# Fitting a helical minibinder to a nitrogen regulatory IIA protein

How do you cover a greasy patch that has charges scattered around it? Burying nonpolar side chains can pay well, but stripping water from a charge is costly unless it finds a partner. That is the problem posed by our target, a probable nitrogen regulatory IIA protein from Puniceispirillum, whose site mixes leucines and valines with basic and acidic residues.

Target sequence: MTDGSFIEQQQILVGLKVNSKKHLIEALCAEAAKAHKIESRDLCAAVMKRERLGSTGVGNGVAIPHAAINSVDEPIAVMAILDSPVAFDAADGRDVDIACLVIGPEASDQAQLQMLSSVSQVLRKATNCSKLRAAQTAAEALMAIQNITQSKAA

Starting binder, 63 residues: SKKEELKKSIKHYKNYLKRFEKILKEYKKVGGDEEKRKELKFTLQFKIMILKLIIKDIEEILQ

Modelled complex:
Amino acid sequence: MTDGSFIEQQQILVGLKVNSKKHLIEALCAEAAKAHKIESRDLCAAVMKRERLGSTGVGNGVAIPHAAINSVDEPIAVMAILDSPVAFDAADGRDVDIACLVIGPEASDQAQLQMLSSVSQVLRKATNCSKLRAAQTAAEALMAIQNITQSKAA
Amino acid sequence: SKKEELKKSIKHYKNYLKRFEKILKEYKKVGGDEEKRKELKFTLQFKIMILKLIIKDIEEILQ
């Protein structure tokens, strides 16, 4: 449950260039929509509606924007490592440079909560975040997540 | 029912949140290895914020 199996290489954007919280959420939603034949506008609206209830910037430069929608059957994750941090109204006041979008099916609250938990277990470790920030490609970022999970036992 | 399960889960998450917030407040006052203290602080703050996100999500479902 603590490995990087919730995400694949094509779901990771390294060096993403965005200039605002809204631009970041739009870029993440566009990537999710592209892979799943969903209207990007619908995803973005759902995520922004949830974000207005309280920022999903959890601290240490990390945000987990998320929403549940009717048009997906399984959770979707898109991770981005930003070229430059953006303001996200995060709980600790720090700008965000790592974001992981989680879209879940409205039919399964448990599936979305499980995905949020999986993302959290990776991103709650400062060393994992340091390796992600150092990654120059999506392949390196994925290996950092998988290696971190596997080397946990060491 | 799913709503009954969520009501039980939110109580559980709120109890954990309260415990972690207390530990964070007390741990900030403990001396020792600065590097390990920073790592523990990051971990606790992250756990607290994730619990707050989950609780907010459940509250929206139950309303």

Every structure and binding effect here is computed, and none is measured. Each variant mutates the binder and is compared with the current lead, initially this starting design, which the modelling cannot place reliably on the target.

## F46V

Phe46 sits in the binder's second helix, with no reliable contacts yet. Is F46V a gain, a loss or a wash?

A predicted loss. The pose remains uncertain, so we can only suspect that valine offers too little nonpolar surface.

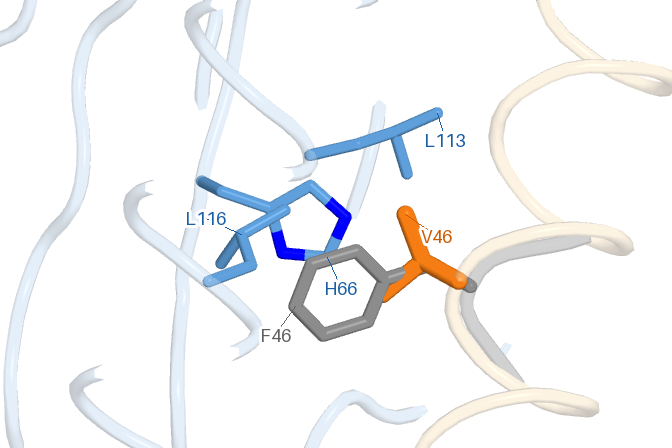
F46V near target His66, Leu113 and Leu116, with the old binder laid onto the new pose, the old side chain gray, the new one orange and target residues blue. Here and below, any dashes link polar atoms that lie close in one sampled model; the description keeps to bonds found in a majority of the models.

## K56L

Binder Lys56, in the same helix, has no established partner. With K56L as the only difference, would binding stay the same?

Yes, roughly, in the prediction. Trading charge for a greasy side chain leaves the pose unresolved.

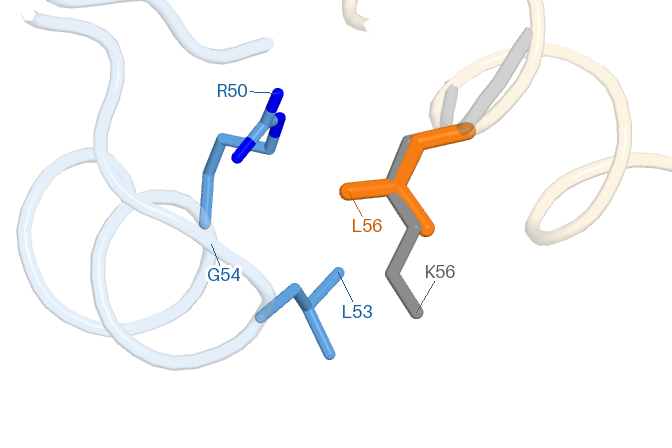
K56L near target Arg50, Leu53 and Gly54.

## L53V

The contacts of binder Leu53, a turn earlier, are also unknown. Is L53V harmful or helpful?

Neither, by the calculation. The shorter side chain brings no dependable pose.

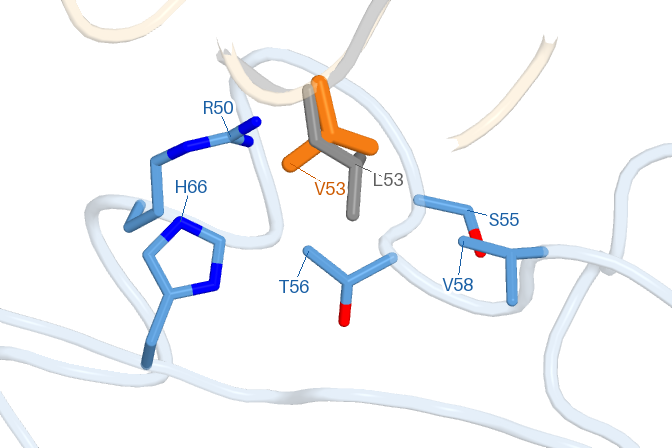
L53V near target Arg50, Thr56 and His66.

## E60M

Binder Glu60 lies near the end of helix 2, its partners undefined. Which way does E60M shift affinity?

Predicted affinity hardly moves, and the binder still has no settled position.

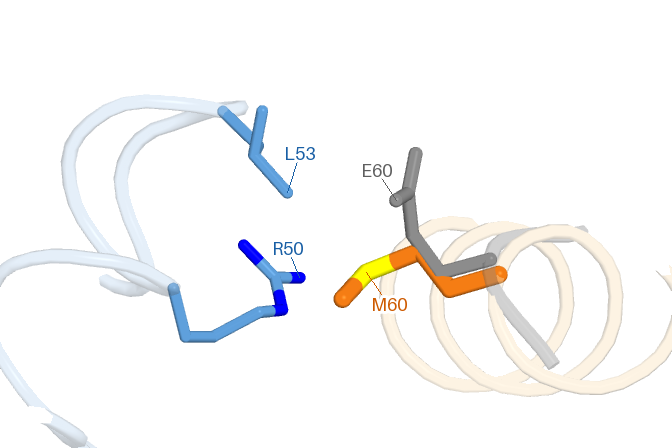
E60M near target Arg50 and Leu53.

## F42L

Binder Phe42, early in helix 2, likewise has no assigned contacts. Would F42L be worth keeping?

No, predicted binding declines. Without a trustworthy pose, contacts cannot tell us why.

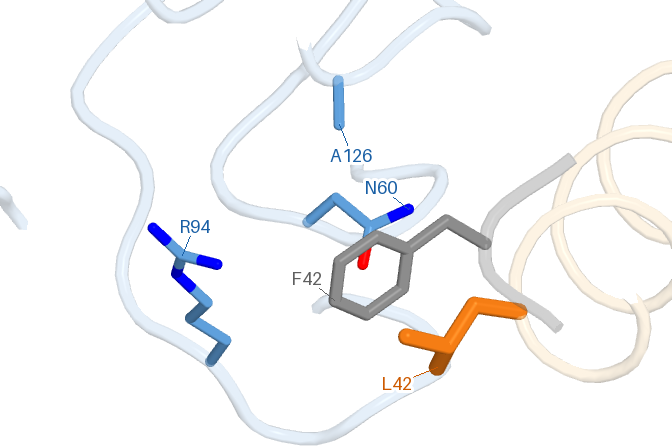
F42L near target Asn60, Arg94 and Ala126.

## L53M

Return to binder Leu53, still without known partners. Does L53M win, lose or draw?

It wins in the prediction and becomes the current lead. A credible pose appears, with Met53 against target Thr56 and His66. Unbranched, flexible methionine may settle here more easily than leucine or valine.

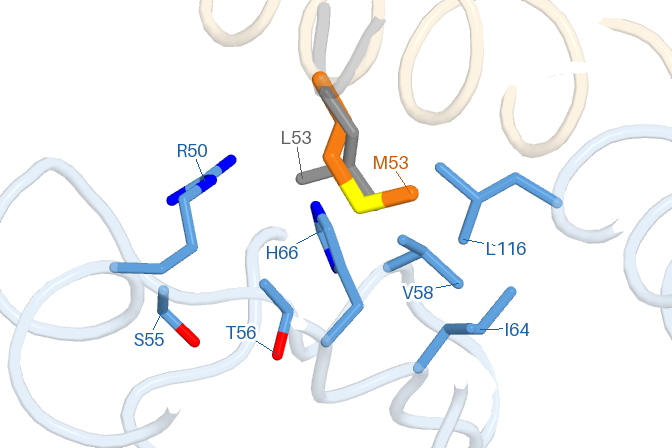
L53M near target Thr56, Val58 and His66.

## T43E

Binder Thr43, in helix 2, only grazes target Arg124. Would T43E alone leave binding unchanged?

No, it is predicted to increase, and we keep the mutation. Glu43 rests against target Lys125 and forms a salt bridge with it, so added reach and opposite charge probably explain the gain.

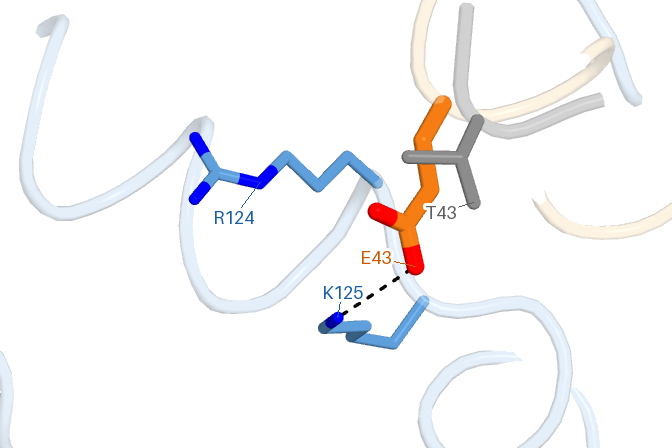
T43E near target Arg124 and Lys125.

## D57L

Binder Asp57, in helix 2, makes a salt bridge with target Arg50 and a hydrogen bond to target His66. Does D57L help or harm the complex?

It does great harm to predicted binding, and the pose becomes uncertain again. Leucine is similar in shape but can make neither bond, suggesting that these polar links anchor the helix.

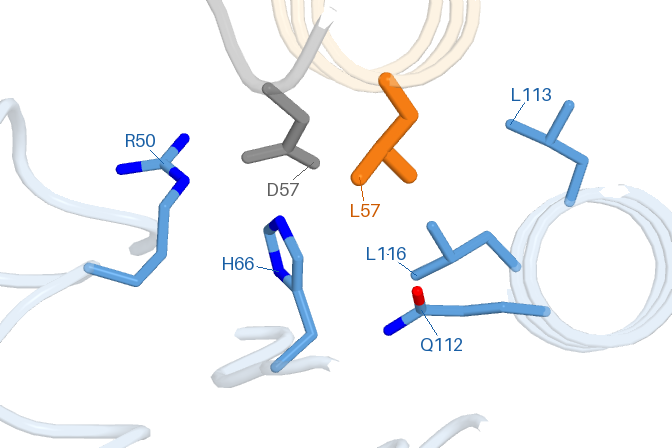
D57L near target Arg50, His66 and Leu116.

## I54M

Binder Ile54, in helix 2, lies against target Leu113. Does I54M send affinity up or down?

Down, in the prediction. Methionine touches the same leucine, so the contacts leave this unexplained.

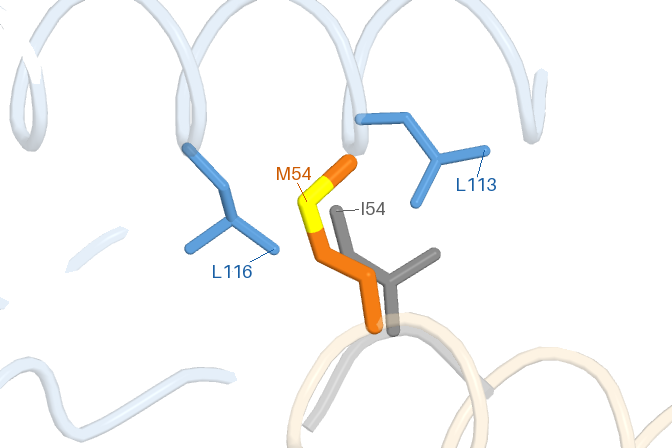
I54M near target Leu113 and Leu116.

## F46W

Binder Phe46 now nestles among target Val58, Val62, Ile64, Ser120, Leu123 and Arg124. Is F46W worth adopting?

No, computed binding falls. Tryptophan adds a contact with target Gly59 and a hydrogen bond to Ser120 but loses Ile64. Binder Lys2 gains a salt bridge with target Asp109, while binder Glu43 and Lys47 lose their packing on target Lys125 and Arg124. The larger ring may unseat its neighbors; with valine also worse, phenylalanine looks like the best size tried.

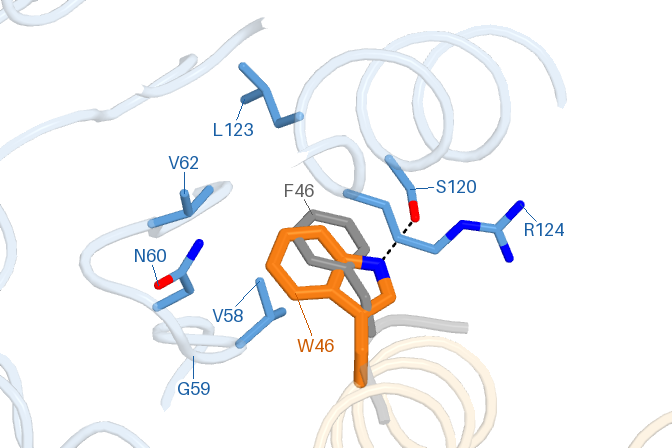
F46W near target Val58, Val62, Ser120 and Leu123.

## M49Q

Binder Met49, in helix 2, touches target Val58 and Ala91. Is M49Q a gain, a loss or neither?

A predicted gain, and it joins the current lead. Gln49 touches the same pair, so contacts offer no explanation, although an amide might suit a partly exposed position.

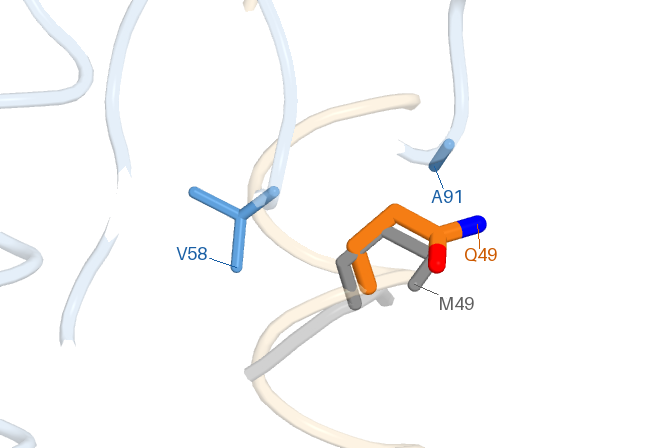
M49Q near target Val58 and Ala91.

## K2R/Y13F/E60H

In binder helix 1, Lys2 brushes target Ala107 and Tyr13 has no steady partner; in helix 2, Glu60 lies against target Leu53. Would K2R/Y13F/E60H leave binding as it is?

No, predicted binding rises greatly, and all three are carried forward. Arg2 forms a salt bridge with target Asp109, Phe13 meets target Leu113, and His60 stays against target Leu53. Binder Lys56 also gains a hydrogen bond to that leucine's backbone. Helix 1 may now contribute more, but we cannot credit any single mutation.

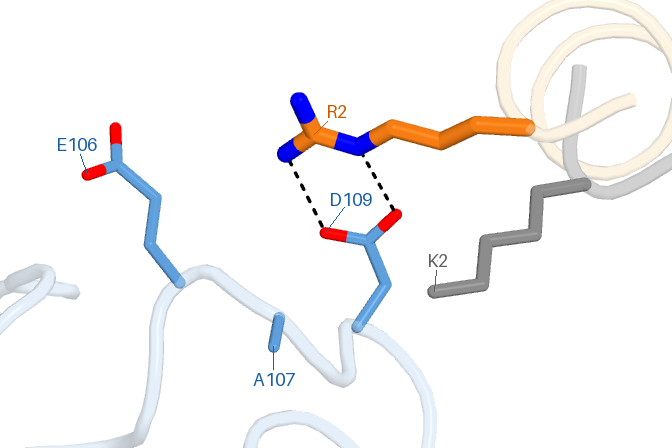
K2R near target Glu106, Ala107 and Asp109.

## K47M

Binder Lys47, in helix 2, leans on target Arg124, placing two positive charges close together. Is K47M helpful or harmful?

About neutral in the prediction, so lysine stays. Methionine keeps the contact without the charge, while binder Phe13 loses target Leu113. The repulsion may be mild, or its relief offset.

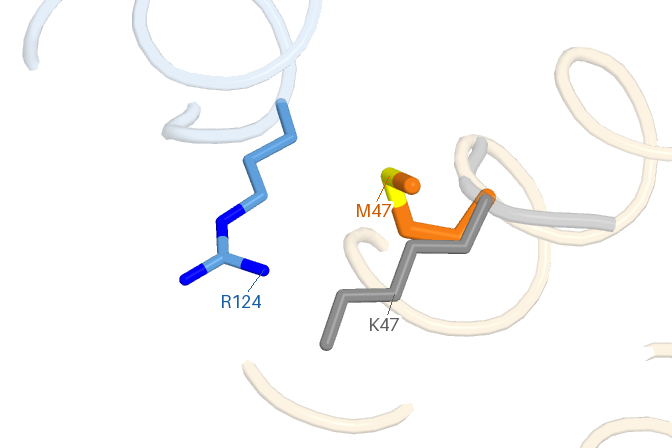
K47M near target Arg124.

## D57T

Binder Asp57 still packs against and bonds to target Arg50 and His66. Where does D57T take affinity?

Downward, by the calculation. Threonine hydrogen-bonds to both but cannot form the salt bridge. Binder Met53 and Lys56 gain packing, while binder Phe13, Glu43 and Phe46 each lose some. Aspartate outranks threonine, and leucine fares far worse, suggesting that hydrogen bonds help and negative charge helps further.

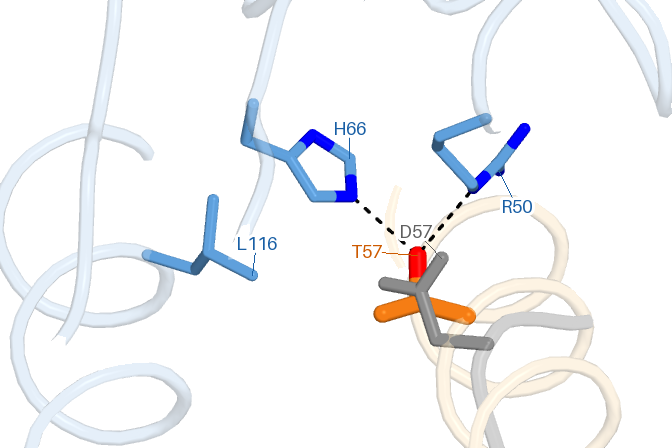
D57T near target Arg50, His66 and Leu116.

## F42Q/I50V/M53V

Binder Phe42 covers target Asn60, Arg124 and Ala126, and binder Ile50 meets target Val58 and Ser120. Binder Met53 touches target Thr56 and His66, with a backbone hydrogen bond to target Arg50. Is F42Q/I50V/M53V worth taking?

Not especially; predicted binding barely changes, and the current lead stands. Gln42 only skims Asn60, Val50 keeps both partners, and Val53 loses just His66. Binder Lys56 also gives up its hydrogen bond to target Leu53. Perhaps the rest of the interface now holds the pose without methionine's help.

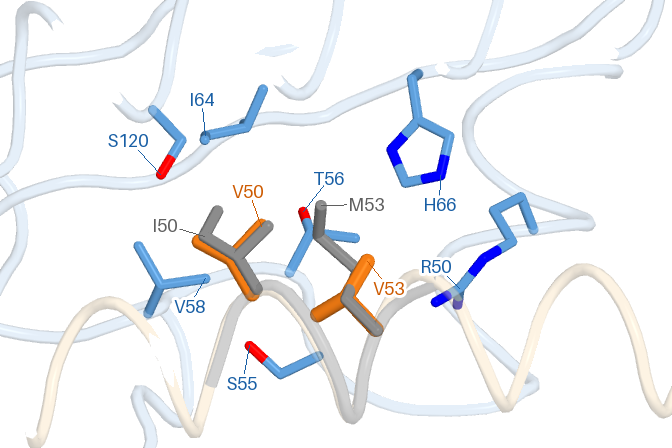
M53V and I50V near target Thr56, Val58, His66 and Ser120.

## F20Y/F42Q/M53V

Binder Phe20, in helix 1, has no steady target contact, while Phe42 and Met53 sit as just described. Is F20Y/F42Q/M53V a gain, a loss or a wash?

A predicted wash, so it is set aside. Tyr20 finds no partner, and the same contacts disappear at binder positions 42, 53 and 56. They appear dispensable here, though effects could cancel.

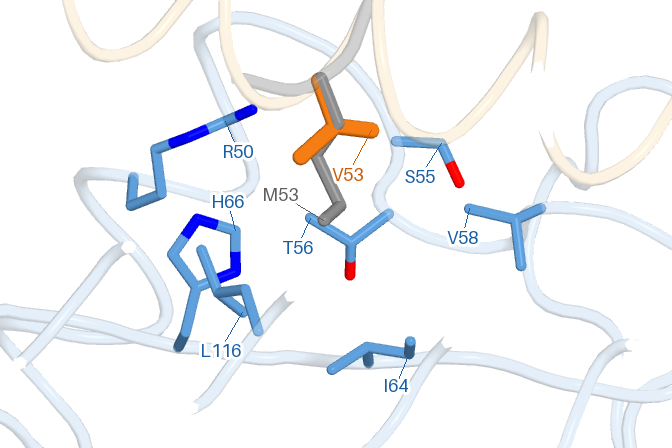
M53V near target Arg50, Thr56 and His66.

## E21Q

Binder Glu21, in helix 1, makes no lasting contact with the target. Would binding stay the same with E21Q?

Yes, it is predicted to, and we retain glutamate. Glutamine also finds no partner, which probably explains the indifference.

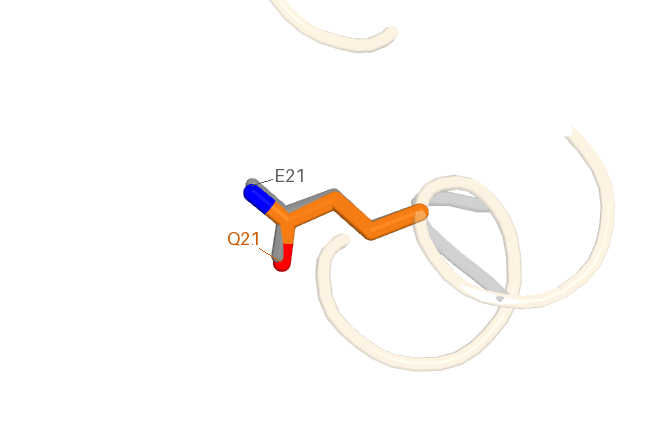
E21Q, with no target residue close enough to draw.

## What this target wants

The best design carries K2R/Y13F/T43E/M49Q/L53M/E60H. Its predicted binding is far better than the start's, and its interface is modelled with confidence.

Final sequence: SRKEELKKSIKHFKNYLKRFEKILKEYKKVGGDEEKRKELKFELQFKIQILKMIIKDIEHILQ

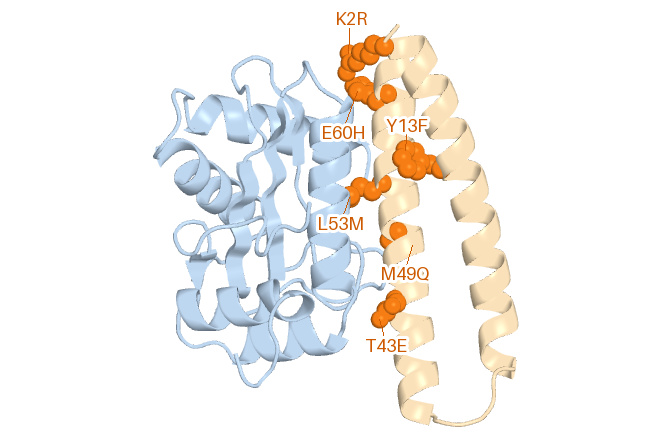
The final complex, with the target pale blue, the binder pale orange and side chains that differ from the start as orange spheres.

The predictions favor a nonpolar center on binder helix 2: Phe46 among target Val58, Val62 and Leu123, with Ile50 alongside and Ile54 on target Leu113. Around it they favor matched charges, with binder Asp57 facing target Arg50 and His66, and binder Glu43 facing target Lys125.

They also prefer glutamine to methionine at binder position 49, and Arg2, Phe13 and His60 as a group. Methionine at binder position 53 helps establish the pose, although valine there and glutamine at 42 are later tolerated in combination.

Above all, the predictions warn against replacing binder Asp57 with an uncharged side chain, especially a greasy one. They also disfavor shrinking or enlarging Phe46, methionine at 54 and, at least in the starting design, leucine at 42.